# An antibody Fv against the C-terminal helix of NrdH-redoxin

An arginine stood out among the leucines and alanines of a helix near the C-terminus of the target, NrdH-redoxin from an Acidobacteriota bacterium. It offered a binder both a charged tip and a long stalk to lie against.

Target: MGRLAGGSGLGTARLTVYSTAWCPDCRRAKRVLEDAQAPFEDVNIDQDAQAEAMVLERSGGRRVVPTLRFDDRLWAFNPDPPLLRRLLTARAAGGPTT

Starting Fv: VH: EVKLVESGGGLVQPGGSLRLACATSGFSLSGAFMSWVRQPPGKALEWLGFIFSIEPFETTEYSASVKGRFTISRDNSQSSLYLQMNTLRAEDSATYYCARWDVDDDGDLDYWGQGTLVTVSA VL: DIVMTQSPSSLAVSAGEKVTMNCKSSQSLYLPVLKRYLLAWYQQKPGQSPKLLIYWASNRYSGVPDRFTGSGSGTDFALTISSVQAEDLAVYYCKQGARPTTFGGGTKLEIK

The two are predicted to dock like this:
């Protein structure tokens, strides 16, 4: 259903991309992040069972890649480039430190 | 056609509260960056804060001058943006504007409402 | 907060003259996610709401006459009006869009 899950606010410290190999949507999302100079941790969920379980839990049982985690506050499930740029802009331009 | 209309201004005593509304049309409020800006009579523009929301996510930012006293919210189903102003002071007297930040297209606050006047006076 | 300093605070010129007004920020306004300087100029005529003139430091907003030119980078920016017209009587504000957003104090332009 929704492409986003989480509470209010957007963290500024850590961005994690949950991905797999041979994932065009993952490459697309990472390109947006790289172009925006947004550092991120890349986690391959085929090689990390704990990460896979976390993606499944947050998505309501779907194995969605890419899944982006903004600290522990916002989860984005395969966001398209316009949405991802809007999230990054909100994080950079108006996000408070908490 | 993008349109913003503020309402809810008026005379209020210090320490009082007031809720302003901004009716929007011509664009989707969901996923938009919306700001409140004020201008005391004869003085410079002062940005107050913004809201960006796309269900269920929402983020706000406030200027130091109003943080803790003012709250920005929105109701996407009614295409409306709100500014709840509490603990009002004389220096809050101003014309209050809502504005849209079109970060993807034109890059800044491209549409403004006409403003609504708030006067805080004993 | 990023401090925006505009100069001069006011000026008066004759119609047809060229004017340049300046805006300086206390730190760089480059925003990598947008690959732009997040600096805008607004015109506010007497009794009216502000209107966007320039975004991303140098891009004219739709419908803005080409006599208005934005320039600058880093921390130093300028708005130039190549041939001032009577309808350009206004206060001009620069604004940075980084965290948190702030406006400059304005430059009042009067036409002699």
């Amino acid at each position: 259903m929704g492409r986003l899950a989480g509470g209010s606010g957007l963290g500024t410290a850590r961005l994690t991309v949950y991905s797999t190999a041979w994932c065009p949507d993952c490459r697309r999302a990472k390109r947006v992040l790289e172009d925006a100079q947004a550092p991120f941790e890349d986690v391959n969920i085929d090689q990390d069972a704990q990460a896979e379980a976390m993606v499944l839990e947050r998505s309501g049982g779907r194995r969605v890649v890419p899944t982006l985690r903004f600290d522990d506050r916002l989860w984005a499930f395969n966001p398209d480039p316009p949405l991802l740029r809007r999230l990054l802009t909100a994080r950079a331009a108006g996000g408070p430190t908490t | 056609e993008v349109k913003l209309v503020e309402s809810g201004g008026g005379l209020v005593q210090p320490g009082g509260s007031l809720r302003l509304a901004c009716a929007t049309s011509g664009f989707s409020l969901s996923g938009a960056f919306m700001s409140w800006v004020r201008q005391p009579p004869g003085k410079a523009l002062e940005w107050l804060g913004f809201i960006f929301s796309i269900e269920p996510f929402e983020t706000t930012e406030y200027s130091a001058s109003v943080k803790g006293r003012f709250t920005i919210s929105r109701d996407n189903s009614q295409s409306s943006l709100y500014l709840q102003m509490n603990t009002l002071r004389a220096e809050d007297s101003a014309t209050y504007y809502c504005a849209r930040w079109d970060v993807d297209d034109d890059g800044d606050l491209d549409y403004w409402g006409q403003g609504t006047l708030v006067t805080v006076s004993a | 907060d990023i401090v925006m300093t505009q100069s001069p605070s006011s000026l008066a010129v004759s119609a047809g003259e060229k004017v340049t007004m300046n805006c300086k920020s206390s730190q760089s306004l480059y925003l990598p996610v947008l690959k732009r300087y997040l600096l805008a100029w607004y015109q506010q005529k007497p009794g009216q709401s502000p209107k966007l003139l320039i975004y991303w430091a140098s891009n004219r907003y739709s419908g803005v006459p080409d006599r208005f030119t934005g320039s600058g980078s880093g921390t130093d920016f300028a708005l130039t009006i190549s041939s001032v017209q009577a309808e350009d009587l206004a206060v001009y504000y620069c604004k940075q869009g980084a965290r948190p957003t702030t406006f400059g104090g304005g430059t009042k332009l009067e036409i002699k």

All structures and binding outcomes here were computed, not measured. Residues are numbered sequentially along each chain, rather than by an antibody scheme.

That arginine, target R86, initially formed a salt bridge with heavy-chain D104 and lay against heavy-chain F33 and F52. Each mutant was built on and compared with the incumbent, the best design so far.

## The loops around the helix

Heavy-chain F33→W + T59→L with light-chain P32→L + L34→Q reduced predicted binding. Heavy-chain F33 had covered target R86, T89 and A90, and light-chain P32 had met target Q37; the other two positions were peripheral. Tryptophan may have crowded the helix, but no reliable pose emerged to show it.

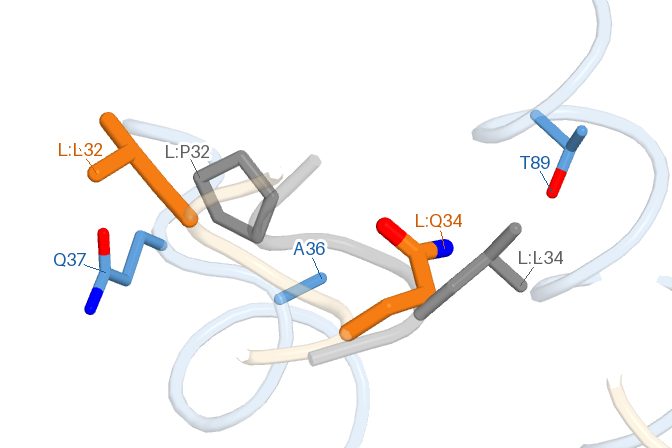
Light-chain P32→L + L34→Q laid onto the incumbent's pose, with old side chains gray, new ones orange, and target A36, Q37 and T89 blue. The close-ups each come from a single predicted structure, whose polar contacts are dashed; the description keeps to bonds found in a majority of the models.

Heavy-chain F33→V + P56→M + F57→W with light-chain K35→Y left predicted binding essentially unchanged, and the incumbent stayed. The Fv docked differently. Heavy-chain V33 lost steady contact, while heavy-chain M56 reached target R86, L87 and A90, and heavy-chain W57 lay along target strand L74–F77. These gains may have offset the loss.

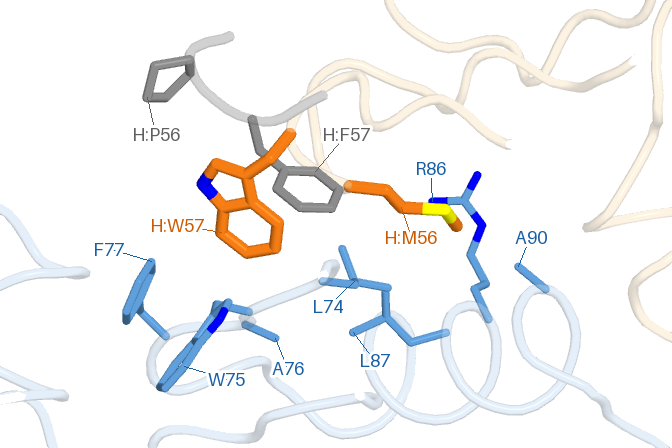
Heavy-chain F57→W + P56→M near target L74–F77, R86, L87 and A90, with the old binder laid onto the new pose.

With heavy-chain D104→N and light-chain L31→F + L34→V + R99→E, predicted binding was reduced. The mutations removed the charge paired with target R86 and reversed that of light-chain R99, which had hydrogen-bonded to the backbone of target A92. The complex was too uncertain to assign blame.

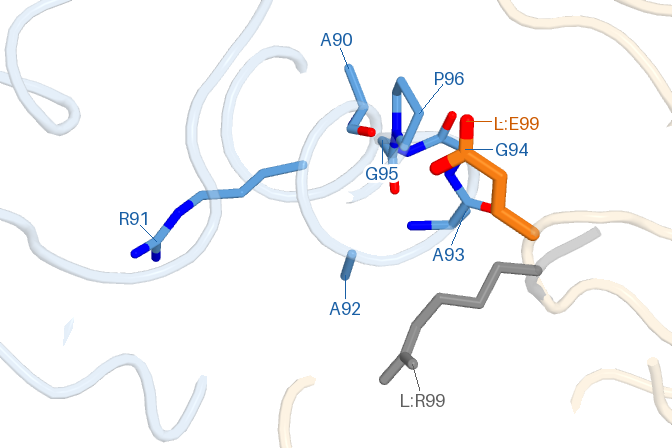
Light-chain R99→E laid onto the incumbent's pose beside target A90–P96.

Heavy-chain F57→L with light-chain L31→Y + G97→A + R99→V reduced predicted binding. Heavy-chain F57 had rested on target G9, L10, L74 and L87. Leucine offers less surface, and valine cannot replace arginine's side-chain hydrogen bond, though neither explanation could be checked without a dependable pose.

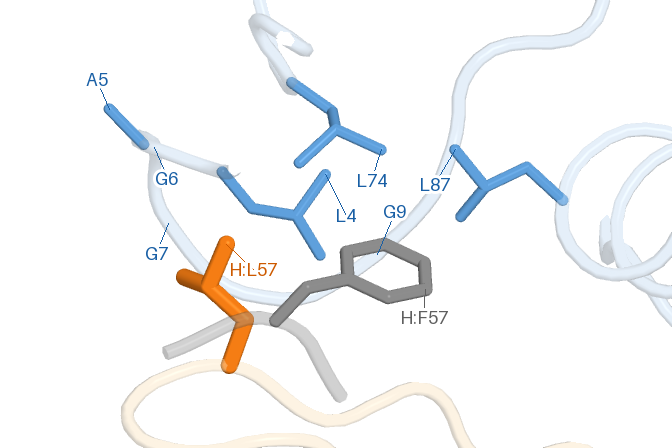
Heavy-chain F57→L laid onto the incumbent's pose near target G9, L74 and L87.

## The light chain at the helix end

Light-chain L34→S + G97→L reduced predicted binding. The original residues had only grazed target T89 and A93, respectively, so lost contacts did little to explain why the mutant could not be placed reliably.

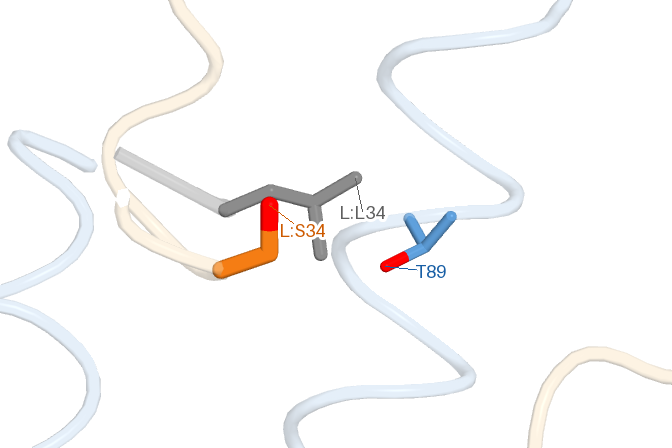
Light-chain L34→S beside target T89.

Heavy-chain F33→L with light-chain P100→G greatly improved predicted binding, and this mutant became the incumbent. Light-chain P100 had made no lasting contact, whereas glycine formed a backbone-to-backbone hydrogen bond with target A92. Glycine has the amide hydrogen that proline lacks, and its flexibility plausibly helped the loop meet the helix end. Heavy-chain L33 kept only target A90. As the pose shifted, heavy-chain T59 gained a hydrogen bond to the backbone of target G9, and light-chain V33 reached target R85. Neither mutation was tested alone.

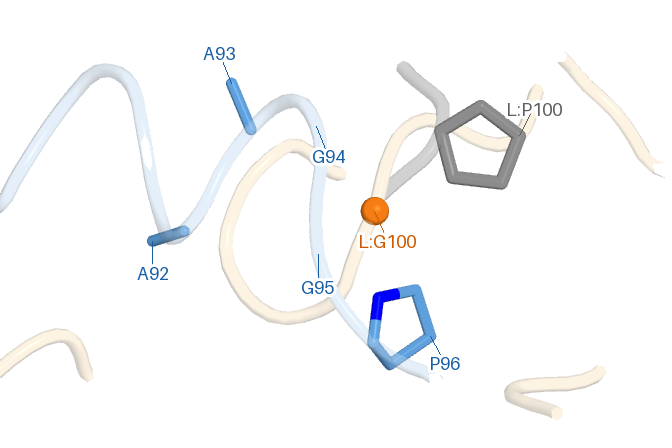
Light-chain P100→G beside target A92–P96.

After light-chain L31→P + G100→H, predicted binding was sharply reduced. Both positions had engaged target A92, through packing and a backbone bond, respectively. No credible pose remained; proline may have distorted its loop, or histidine may have lacked room.

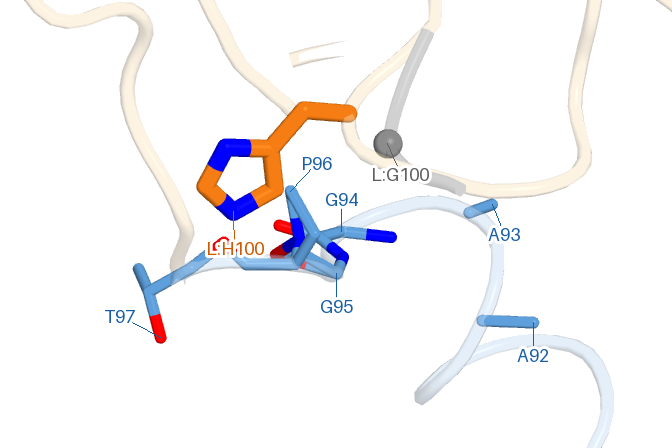
Light-chain G100→H laid onto the incumbent's pose beside target A92–T97.

Heavy-chain V103→I with light-chain L31→M + G97→S + G100→P greatly reduced predicted binding. The new contacts were unresolved. Restoring proline probably disrupted the backbone bond to target A92, although the other mutations could have contributed.

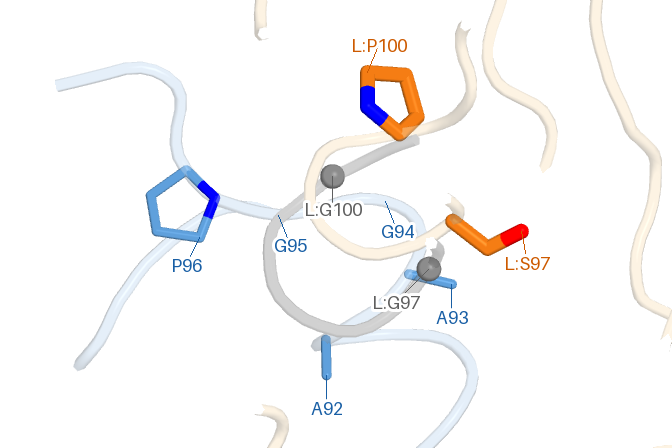
Light-chain G100→P + G97→S beside target A92–P96.

## The flanks of the helix

Heavy-chain F52→I with light-chain L31→M left predicted binding much reduced. The methionine still met target A92, but the isoleucine exchanged target A90 for L87 while keeping R86. The pose shifted, and heavy-chain T59 lost its hydrogen bond. A flat ring may have seated the helix better than a branched side chain.

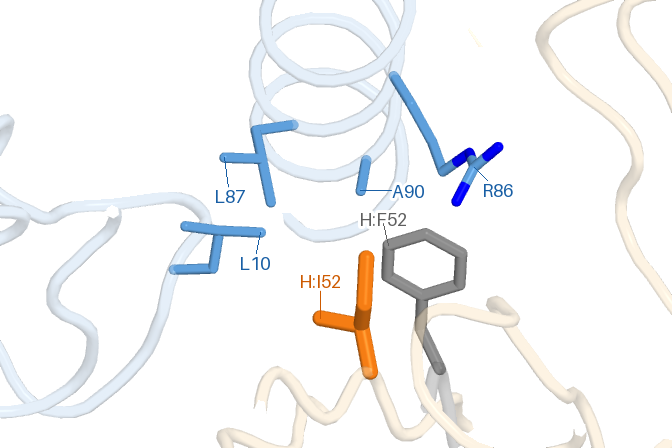
Heavy-chain F52→I among target L10, R86, L87 and A90.

Heavy-chain L33→D with light-chain V33→I strongly reduced predicted binding. The leucine had touched target A90, and the valine had nestled among target A36, R85 and L88. Placing a carboxylate against alanine was a plausible cost, but the docking was too doubtful to confirm it.

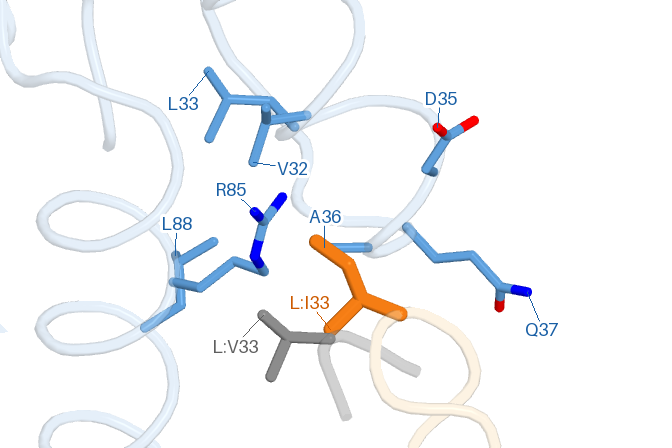
Light-chain V33→I laid onto the incumbent's pose near target A36, R85 and L88.

For heavy-chain I54→W with light-chain T101→V, predicted binding was reduced. In a shifted pose, tryptophan traded target L4 for L74, L83 and L87. Light-chain T101 had hydrogen-bonded to the backbone of target A93 through both its own backbone and its hydroxyl; valine merely leaned against that residue. The added nonpolar contact apparently did not make up for the lost polar bonds.

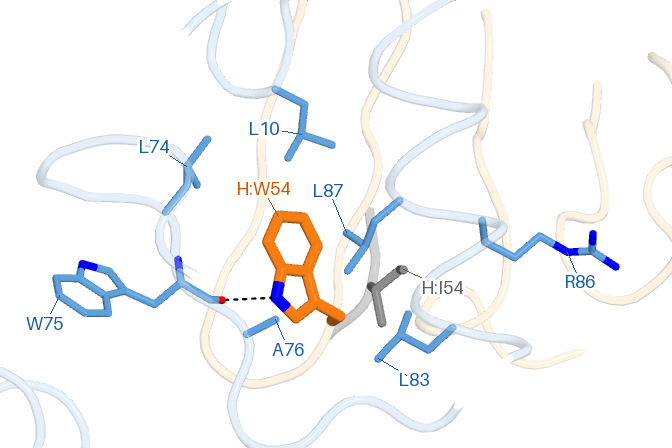
Heavy-chain I54→W near target L74, L83 and L87.

Heavy-chain I54→D with light-chain V33→Y greatly reduced predicted binding. A charge replaced the side chain touching target L4, and a large ring replaced the one beside target A36 and L88. Either might explain the absence of a settled pose.

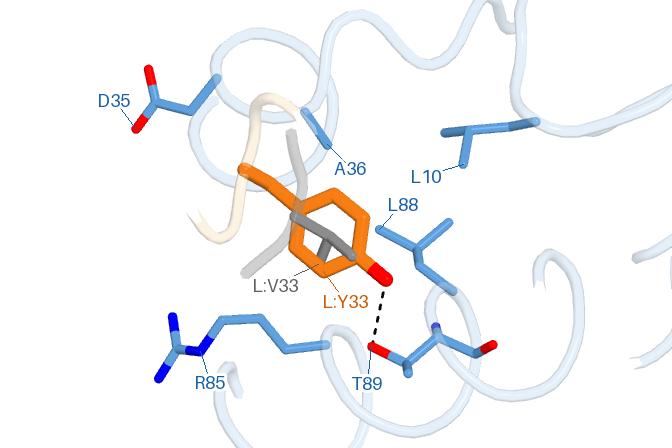
Light-chain V33→Y near target A36, R85 and L88.

## Heavy-chain CDR3, CDR2 and the neighbouring strand

Heavy-chain V103→I with light-chain R36→Q improved predicted binding, and both mutations were carried forward. Isoleucine retained target R86 and T89 and also reached A90. Light-chain position 36 made no sustained contact before or after, so the extra carbon against the helix was the likelier cause. The earlier mutant containing this isoleucine had presumably suffered from its other mutations.

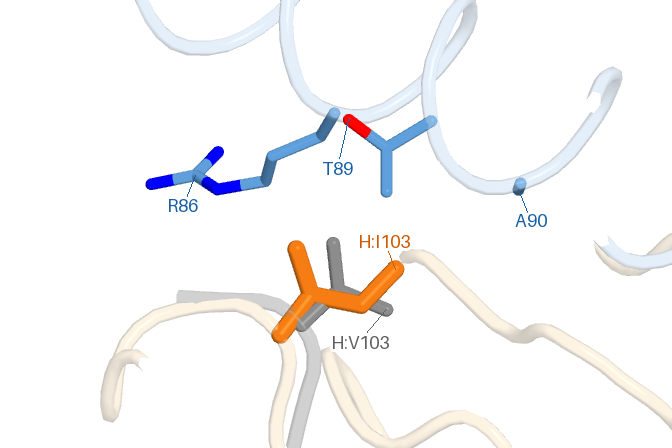
Heavy-chain V103→I against target R86, T89 and A90.

With heavy-chain F57→Y + I103→M + D104→G and light-chain R99→K, predicted binding was improved, giving a new incumbent. Heavy-chain F57 had touched target L4 and L74. Tyrosine lay on target L74, A76 and L83 and hydrogen-bonded to the backbone of F77, a use of ring and hydroxyl well suited to an exposed strand. Methionine kept target R86 and T89 but released A90, and lysine remained peripheral. Glycine gave up the salt bridge to target R86, which was evidently dispensable in this combination. The individual contributions could not be separated.

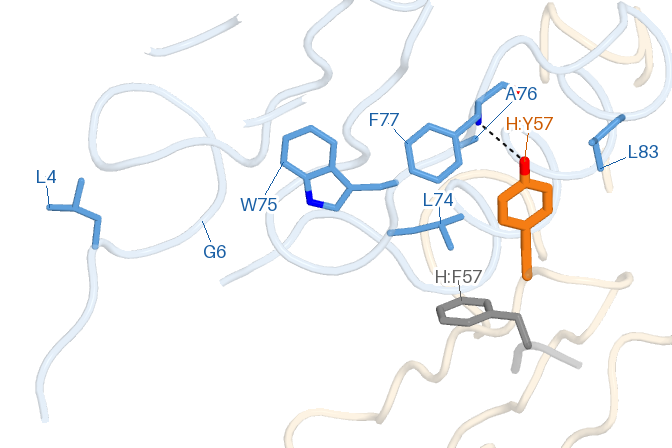
Heavy-chain F57→Y beside target L74–F77 and L83.

Heavy-chain F50→H + F52→S reduced predicted binding. Together, the phenylalanines had covered target R86, L87, A90, A93 and G94. Histidine retained only target A93 and serine just brushed A90, suggesting that this face needed broad nonpolar cover.

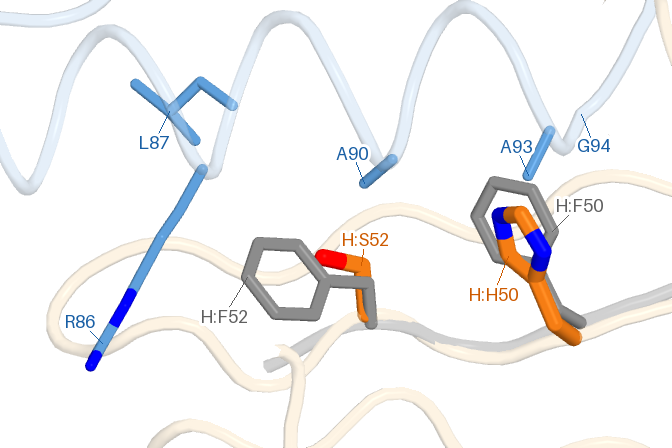
Heavy-chain F50→H + F52→S beside target R86, L87, A90, A93 and G94.

Following heavy-chain F52→G with light-chain G100→K, predicted binding was greatly reduced. The ring over target R86, L87 and A90 was gone, as was the glycine bonded to target A92. No trustworthy pose was found, consistent with disturbing both parts of the grip on the helix.

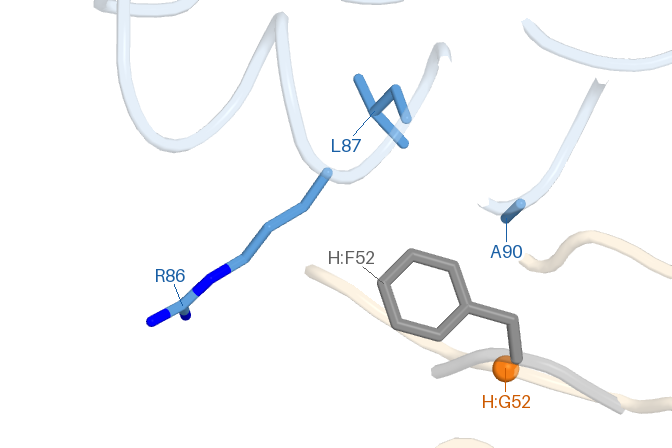
Heavy-chain F52→G laid onto the incumbent's pose near target R86, L87 and A90.

Heavy-chain Y57→S + E58→L reduced predicted binding. In a shifted pose, serine kept target L74 and hydrogen-bonded to the backbone of W75 instead of F77, but lost A76 and L83. Heavy-chain position 58 went from a faint contact to no steady one. A hydroxyl without the ring seemed insufficient.

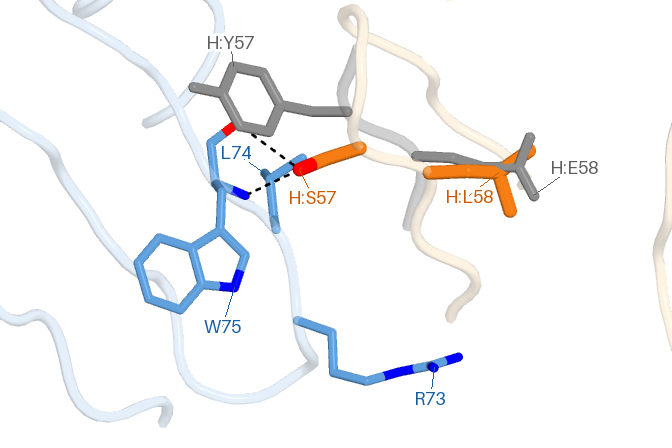
Heavy-chain Y57→S + E58→L near target R73, L74 and W75, with the old binder laid onto the new pose.

## The whole interface

The best design carried heavy-chain F33→L + F57→Y + V103→M + D104→G and light-chain R36→Q + R99→K + P100→G. Its predicted binding was greatly improved over the start, and its interface was modelled with confidence.

Final Fv: VH: EVKLVESGGGLVQPGGSLRLACATSGFSLSGALMSWVRQPPGKALEWLGFIFSIEPYETTEYSASVKGRFTISRDNSQSSLYLQMNTLRAEDSATYYCARWDMGDDGDLDYWGQGTLVTVSA VL: DIVMTQSPSSLAVSAGEKVTMNCKSSQSLYLPVLKQYLLAWYQQKPGQSPKLLIYWASNRYSGVPDRFTGSGSGTDFALTISSVQAEDLAVYYCKQGAKGTTFGGGTKLEIK

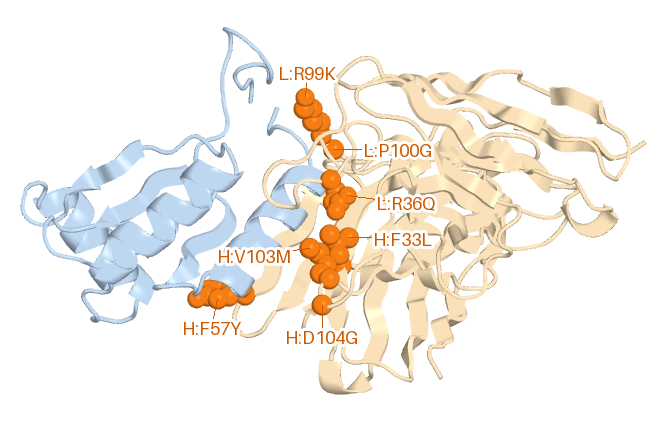
The final complex, with the target pale blue, the binder pale orange and side chains that differ from the start as orange spheres.

The predictions favored nonpolar cover along the helix and hydrogen bonds to exposed target backbone, although every mutation was judged in company with others. At the helix end, they favored light-chain G100 and T101, bonded to target A92 and A93. Along target R86–G94, they favored aromatic rings at heavy-chain 50 and 52, leucine at heavy-chain 33, and isoleucine or methionine at heavy-chain 103. Tyrosine at heavy-chain 57 suited the strand, while compact light-chain V33 fitted beside target A36 and L88. Packing against target R86 appeared sufficient without a salt bridge.

The predictions argued against replacing light-chain G100, removing the hydroxyl of light-chain T101, enlarging light-chain V33, shrinking the aromatics at heavy-chain 50, 52 or 57, and putting aspartate or tryptophan at heavy-chain 33 or 54.